Student: An isoleucine in a target loop has antibody side chains from both chains gathered around it. The target is a bacterial cyclophilin TM1367-like domain-containing protein, with this sequence: MGAPISVELGIIALSGKLNDTLAAKQLELQLPLDITMTRWGDEYYGTLLPPLGEISGEEREVLEVGEIAYWSPGDALCIFFGPTPASQGDEPRAASPVIPLGKVAGDWDALRSFGAKIGAHFSLRKGPVDLEA

The starting antibody Fv is: VH: EVQLQESGPSLVKPSQTLSLTCSVTGDSVTSGVWSWIRKFPGNKLEYMGYISSGGRTNYHPSLKSRISITRDTSKNQYYLQLNSVTTEDTATYYCARGNFEYWGQGTSVTVSS VL: DIVLTQSPATLSVTPGDSVSLSCRASQSIIGGLHWYQQKSHESPRLLIKYASQSLSGIPSRFSGSGSGTDFTLSINSVETEDFGMYFCQQVYDDLFTFGGGTKLEIK

Computed backbone of the complex, before any changes:
């Protein structure tokens, strides 16, 4: 079962889970993580430093809204939320094959209306309630 | 239904710290983004900043040296502190949820000798 | 910084008239614009989000249009409860800048 995560993009909060791939476990080891992301259609991407280590697994060009992926040619962590310049229709589409890392959900209209750059904070999500906080 | 209510002093002297409380019901201050906005005399609105679900803050650059937004998760409240106020800080102060659909009633603050 | 310029500053109308309020951004904000109404002694009320999206509980006579730099709030057949202040807000960056407002008043 993949790790639950939160992604905070300014005032926009996304939540979901990483998948069980090796690449997703490598990302988990880097959390919490702050990354500046750049807009590319309905995708935000940012260079991950350090890059993910061992990368093996199934790659896809076509993603679902809310998928997080790793684009190895640019060492980029990506979030897809609609069509990109590479899309052939309404599908989220990467510039070239990416390794899916997980999926998140949230207010996509807010994210689609946001500008060229956004600060993102990725973290492991605690359980539903922390009564000692 | 989410509800927000501002509270605090209505009068503050110049050079003092303005401290306001937003009490939240119907949602948790840890489950979203919570903002402060103010409206000056003459109907000018200014976004001041927010505190995120994880407790991180972001402030308007013009206020960054004077502003602090904090929260108390056990009371389900978040707070505004504005240091070294002048008469130009006289305004109605609002708390609001980060999607801007839910606002408090506003609280009027006058900065005067 | 993004500047939002609302015009006119004051718009005097008779109930039943249809009106348009303008908001112009100093740079493209795509569709990242909200519209608010604020009546005397009330908090701002979100009318339209993301330039053109309606909200539950907002009368259908309010509609928004525009993209890029030029945005319009339209009120079809103004009613007496519509008089008050109207603000636009950009939600394109984290400054969340508001326009200066338009006062809609009875002629």
């Amino acid at each position: 079962m993949g790790a639950p995560i939160s992604v905070e993009l300014g005032i926009i909060a996304l939540s979901g889970k990483l998948n069980d791939t090796l690449a997703a476990k490598q990302l988990e080891l880097q959390l919490p993580l702050d990354i500046t992301m750049t807009r590319w259609g309905d995708e935000y991407y940012g260079t991950l430093l350090p890059p993910l280590g061992e990368i093996s697994g199934e790659e896809r060009e076509v993603l679902e809204v809310g998928e997080i992926a790793y684009w190895s040619p640019g060492d980029a962590l990506c979030i897809f939320f609609g069509p990109t310049p590479a899309s052939q229709g309404d599908e989220p589409r990467a510039a070239s094959p990416v390794i899916p890392l997980g999926k998140v959900a949230g207010d996509w209209d807010a994210l689609r209306s946001f500008g060229a750059k956004i600060g993102a904070h990725f973290s492991l999500r605690k359980g539903p309630v922390d009564l000692e906080a | 239904e989410v509800q927000l209510q501002e509270s605090g002093p209505s009068l503050v002297k110049p050079s003092q710290t303005l401290s306001l409380t937003c009490s939240v019901t119907g949602d948790s201050v840890t489950s979203g983004v919570w903002s402060w906005i103010r409206k000056f005399p003459g109907n000018k609105l200014e976004y001041m900043g927010y505190i995120s679900s994880g407790g991180r803050t972001n402030y308007h650059p013009s206020l960054k040296s004077r502003i602090s937004i904090t929260r108390d998760t056990s009371k389900n409240q978040y707070y505004l502190q504005l240091n070294s106020v002048t008469t130009e800080d006289t305004a109605t102060y609002y708390c609001a949820r980060g999607n801007f659909e839910y606002w408090g009633q506003g609280t009027s603050v006058t900065v005067s000798s | 910084d993004i500047v939002l310029t609302q015009s006119p500053a004051t718009l005097s109308v008779t109930p039943g008239d249809s009106v348009s309020l303008s908001c112009r951004a100093s740079q493209s904000i795509i569709g990242g614009l909200h519209w608010y109404q604020q009546k005397s002694h009330e908090s701002p009320r979100l009318l339209i989000k993301y330039a053109s999206q309606s909200l539950s509980g907002i009368p259908s006579r309010f509609s928004g249009s525009g993209s890029g730099t030029d945005f319009t709030l339209s009120i079809n057949s103004v009613e007496t409860e519509d008089f008050g202040m109207y603000f636009c807000q950009q939600v394109y960056d984290d400054l969340f800048t508001f326009g200066g407002g338009t006062k809609l008043e009875i002629k």

What touches what?

Tutor: These structures are models, so every effect on binding is a prediction. Numbering runs sequentially along each chain, with HC and LC marking the antibody's heavy and light chains; unmarked residues are the target's. That isoleucine, Ile11, meets HC Val33, HC Tyr50 and LC Phe96. CDR-H2 hydrogen-bonds to Glu8, while LC Tyr50 and LC Tyr92 cover a helix and the following loop. Each candidate is compared with the parent, the best design so far.

Student: What happens with HC S53R, HC R56I and LC Y50K together?

Tutor: Predicted affinity falls sharply. In the parent's CDR-H2, HC Ser53 hydrogen-bonds to Glu8 and HC Arg56 rests on His121, while LC Tyr50 in CDR-L2 lies against Asp109, Ala110 and Ser113. The candidate has no reliable pose, so no single swap can be blamed.

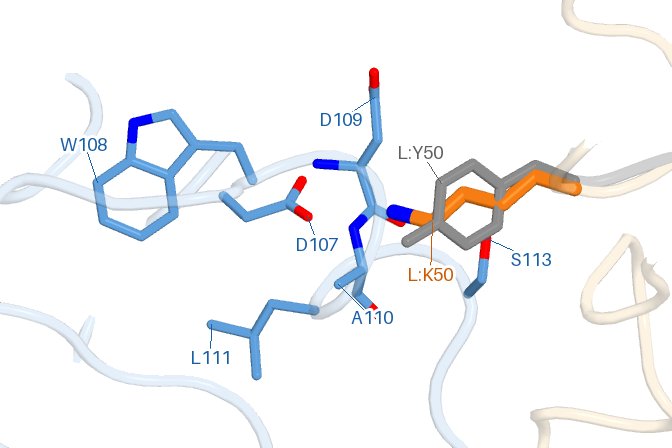
LC Y50K is overlaid near Asp109, Ala110 and Ser113, with the old side chain gray, the new one orange and target residues blue. These views use one predicted model apiece and draw its polar contacts as dashes; only those that persist from model to model count as bonds in the text.

Student: And LC Q53R alone?

Tutor: It underperforms in silico. This CDR-L2 glutamine only grazes Asp109. Arginine might seem suited to an acidic neighbor, but the model finds no dependable placement for the antibody.

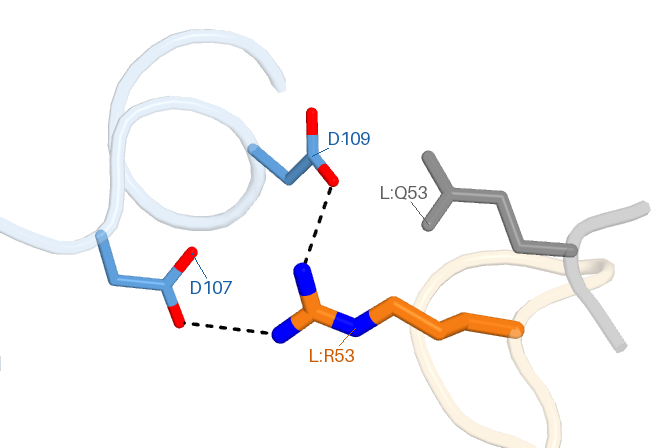
LC Q53R is shown with Asp107 and Asp109.

Student: What about HC R56W, LC G31S and LC Q53R?

Tutor: This candidate is expected to be a stronger binder and becomes the parent. HC Trp56 spreads its broad ring over Asp34 as well as His121. LC Arg53 forms a salt bridge with Asp107, and position 31 in CDR-L1 still just brushes Ser113. LC Ile30 gains packing on Ser113, while HC Gly54 loses its bond to Glu8 and LC Tyr50 leaves Asp109. Since the arginine alone did worse, context seems to matter, but no swap can claim the credit.

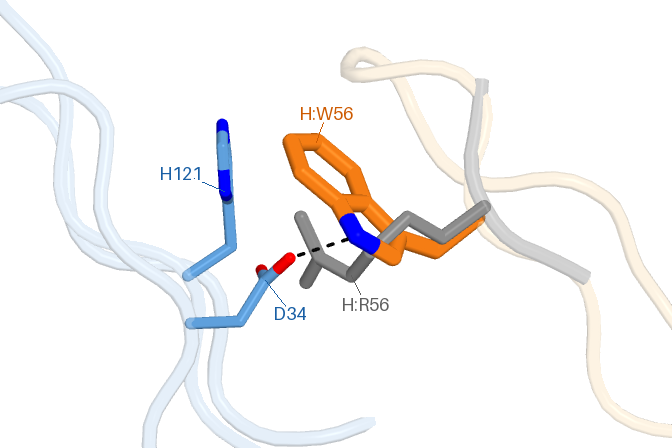
HC R56W is overlaid beside Asp34 and His121.

Student: How do HC Y50F, LC S31L and LC G32P fare?

Tutor: They underperform badly in silico, with no trustworthy pose. HC Tyr50 in CDR-H2 packs on Ile11 in the parent, and both CDR-L1 residues skim Ser113. Losing a hydroxyl, adding bulk or stiffening the loop could each be responsible.

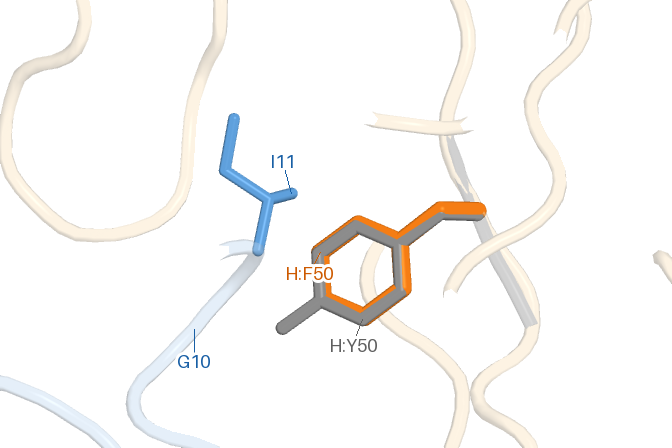
HC Y50F is overlaid near Gly10 and Ile11.

Student: What does LC I29V do?

Tutor: Predicted affinity holds about level, so the parent stays. Either side chain at this CDR-L1 position hardly reaches Ser113, which may be why one carbon matters little.

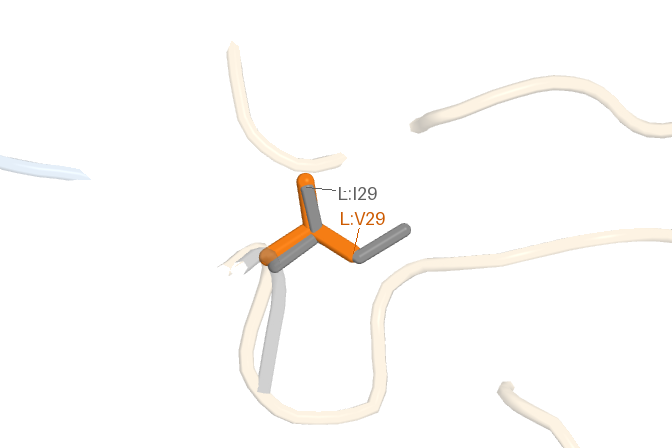
LC I29V is shown, with no target residue near enough to draw.

Student: Suppose we combine HC G32P, HC S52D and LC R53L.

Tutor: Expect a much weaker binder, with no reliable pose. Leucine cannot keep the Asp107 salt bridge. HC Gly32 in CDR-H1 and HC Ser52 in CDR-H2 both graze Glu8, so proline might distort a loop and aspartate might repel that acid. These causes cannot be separated.

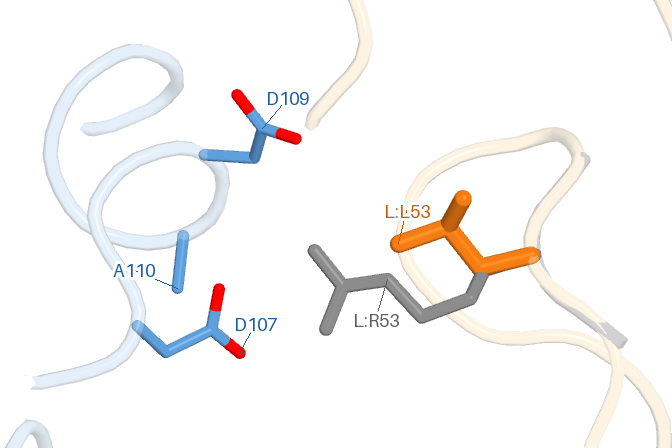
LC R53L is overlaid near Asp107, Asp109 and Ala110.

Student: And LC S31R?

Tutor: It performs much like the parent in silico and is not kept. Arginine, like serine, only brushes Ser113, and its charge finds no evident partner.

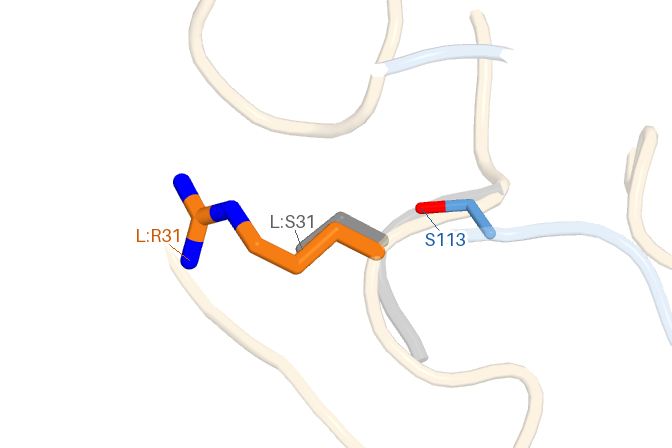
LC S31R is shown beside Ser113.

Student: How about LC Y92E?

Tutor: Predicted affinity drops steeply. This CDR-L3 tyrosine packs against Phe114 and Gly115, with a backbone-to-backbone hydrogen bond to the latter. With glutamate, the pose becomes uncertain. The backbone could in principle still bond, so the lost ring or added charge is the likelier cause.

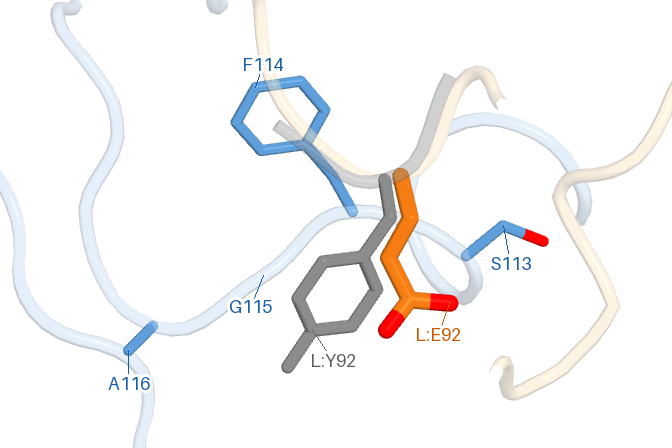
LC Y92E is shown with Ser113, Phe114 and Gly115.

Student: What comes of LC I30P?

Tutor: It is expected to be a weaker binder. The CDR-L1 isoleucine leans on Ser113, whereas proline makes no lasting contact, perhaps lacking the reach. LC Phe96 picks up Phe114, apparently without compensating.

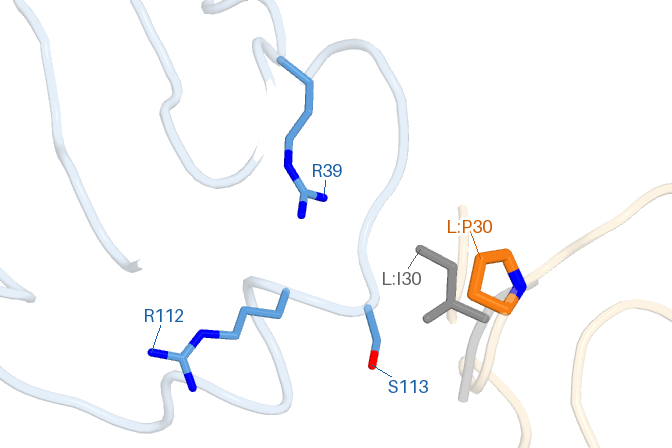
LC I30P is shown with Arg39, Arg112 and Ser113.

Student: And HC V33L?

Tutor: Predicted affinity rises, and this becomes the parent. Valine in CDR-H1 touches Ile11; the longer leucine covers Gly10 too. Glycine has no side chain, which plausibly leaves room for close packing. The HC Gly32 backbone also gains a hydrogen bond to Glu8, though HC Trp56 lets go of His121.

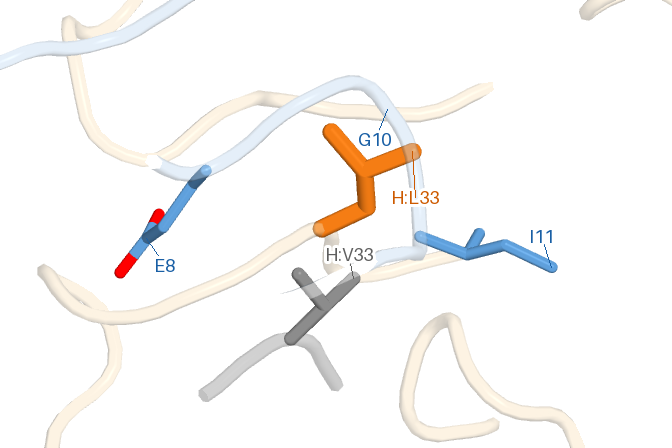
HC V33L is shown with Glu8, Gly10 and Ile11.

Student: What about HC S52N?

Tutor: It outperforms in silico and is carried forward. By now HC Ser52 has no stable target contact. Asparagine extends farther and hydrogen-bonds to Asp34, its neutral amide being a natural donor for a carboxylate.

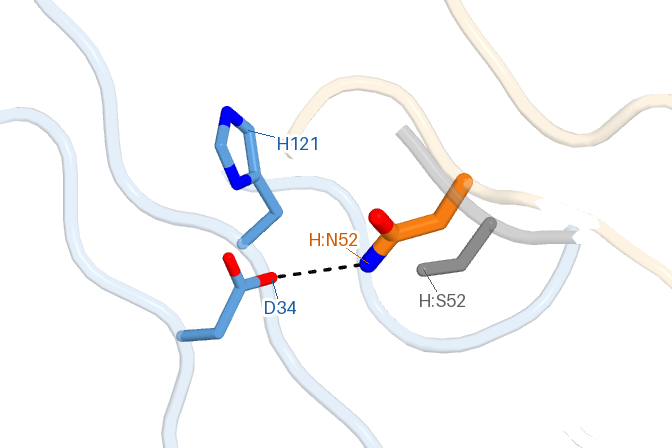
HC S52N is shown with Asp34 and His121.

Student: How does LC Y50M do?

Tutor: Predicted affinity falls a long way. Methionine packs on Ala110, as tyrosine does. HC Trp56 gains Gly119 and HC Ser53 loses His121, so the fit may shift, but those changes hardly explain so large a drop.

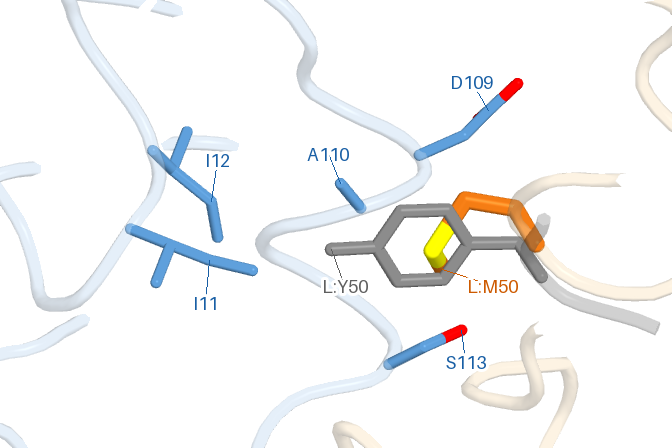
LC Y50M is shown with Ile11, Ile12, Ala110 and Ser113.

Student: And LC Y50H?

Tutor: This too is expected to be a far weaker binder. Histidine keeps the Ala110 contact, so the contacts offer no explanation. Its smaller, more polar ring may fill the space less well.

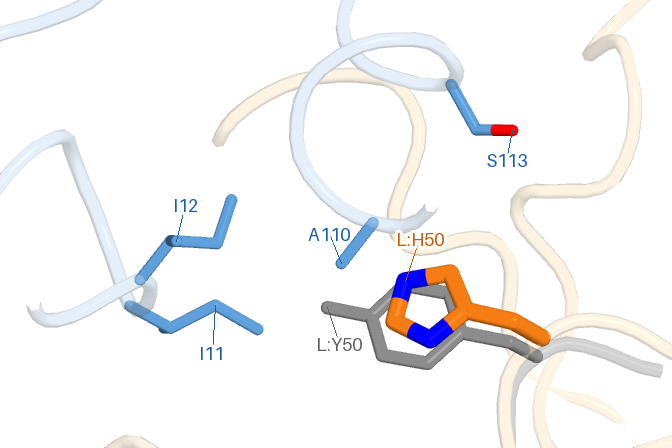
LC Y50H is shown with Ile11, Ile12, Ala110 and Ser113.

Student: What of LC Y50E?

Tutor: It underperforms heavily in silico, and no convincing pose emerges. An acid replaces the ring on Ala110, near Asp109. Repulsion may contribute, but the uncharged replacements also fare poorly, suggesting that tyrosine's particular shape matters.

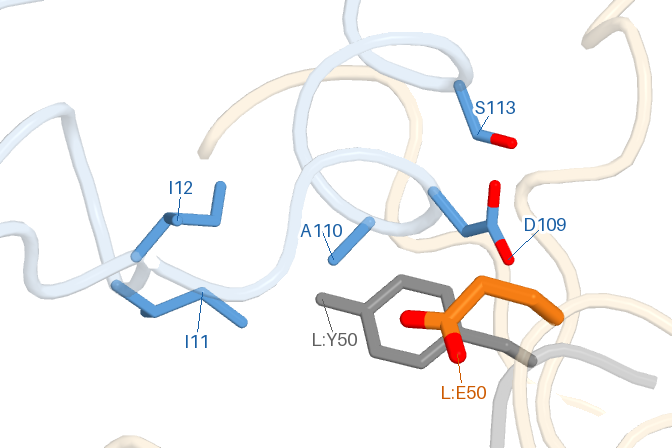
LC Y50E is shown with Asp109, Ala110 and Ser113.

Student: What happens with HC W56R, LC S31K and LC Y50G?

Tutor: Predicted affinity plunges, and the pose is unresolved. In the parent, HC Trp56 now lies across Asp34, Ile35 and Thr36, the LC Ser31 backbone bonds to Ser113, and LC Tyr50 covers Ala110. Removing both rings probably costs packing, though the swaps' shares are unknown.

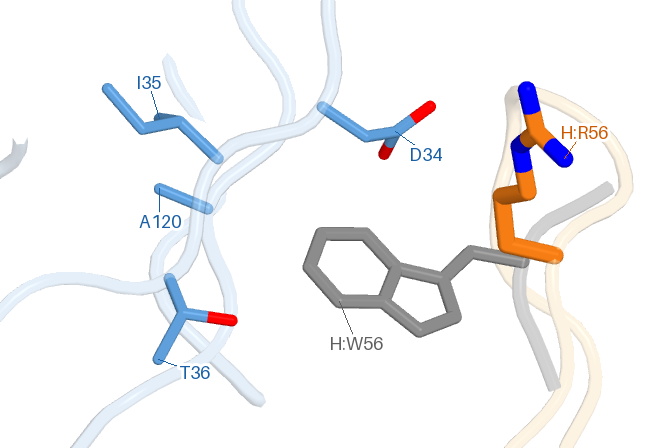
HC W56R is overlaid near Asp34, Ile35 and Thr36.

Student: And HC S53F?

Tutor: A much weaker binder is expected. Serine hydrogen-bonds to Glu8 and nestles against His121. Phenylalanine touches Glu8, Ala120 and His121, but has no hydroxyl to donate. HC Asn52 also loses Asp34, and HC Phe100 in CDR-H3 loses Ile11, as if the bulk pries neighbors away.

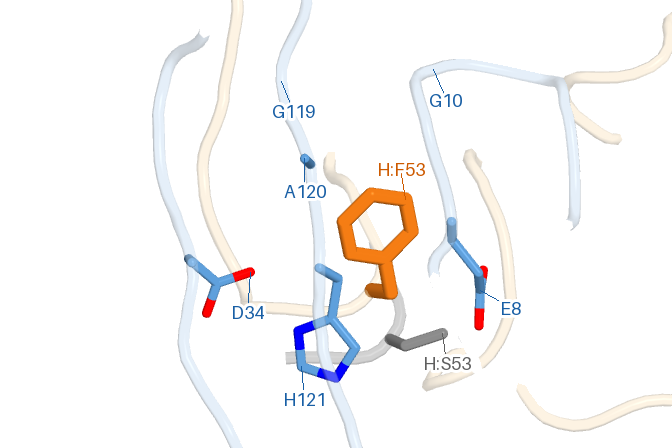
HC S53F is shown with Glu8, Asp34, Ala120 and His121.

Student: How about HC L33F, LC I29L and LC Y92N?

Tutor: The candidate underperforms severely in silico and docks differently. HC position 33 leaves Gly10 and Ile11 for Pro83 and Thr84. LC position 92 trades Phe114 and Gly115 for a backbone hydrogen bond to Tyr45, and LC position 29 loses its faint touch on Ser113. Altering two packing residues may dislodge the antibody, but neither swap is isolated.

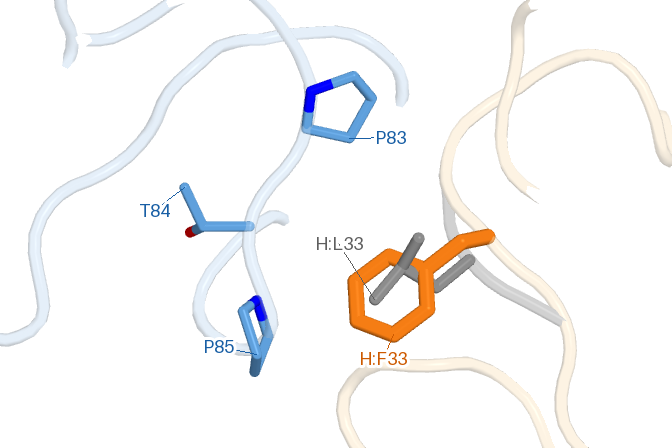
HC L33F is overlaid near Pro83, Thr84 and Pro85.

Student: Which design comes out best?

Tutor: The one carrying HC V33L, S52N and R56W with LC G31S and Q53R. It has a confidently modeled interface and is expected to be a far stronger binder than the start. Its sequence is: VH: EVQLQESGPSLVKPSQTLSLTCSVTGDSVTSGLWSWIRKFPGNKLEYMGYINSGGWTNYHPSLKSRISITRDTSKNQYYLQLNSVTTEDTATYYCARGNFEYWGQGTSVTVSS VL: DIVLTQSPATLSVTPGDSVSLSCRASQSIISGLHWYQQKSHESPRLLIKYASRSLSGIPSRFSGSGSGTDFTLSINSVETEDFGMYFCQQVYDDLFTFGGGTKLEIK

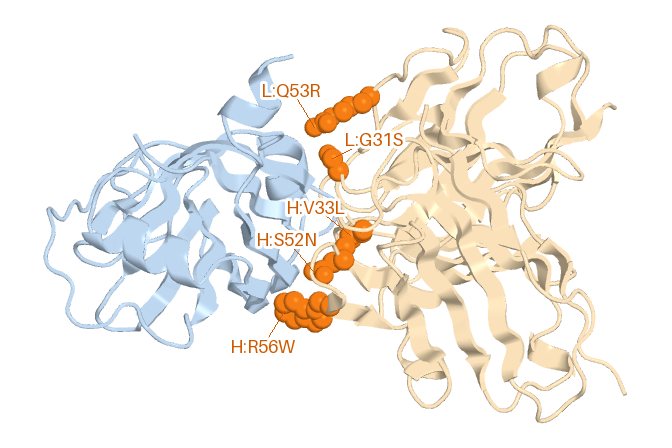
The final complex shows the target in pale blue, the binder in pale orange and side chains changed from the start as orange spheres.

Student: So what does this target want?

Tutor: The predictions favor a hydrophobic cradle for Ile11, supplied by HC Leu33, HC Phe100, LC Val91 and LC Phe96, with the leucine also covering Gly10. Along the strands, they favor compact neutral donors: HC Ser53 for Glu8 and HC Asn52 for Asp34. Around the helix and following loop, they favor LC Tyr50 on Ala110, LC Ile30 on Ser113 and LC Tyr92 on Phe114 and Gly115. HC Trp56 over Asp34 to Thr36 and LC Arg53 paired with Asp107 fit the model, though their gain comes only in combination.

LC positions 29 and 31 tolerate the single swaps tried. The predictions argue against bulk at HC 53, proline at LC 30, glutamate at LC 92 and every tested replacement of LC Tyr50, even those that keep its contact.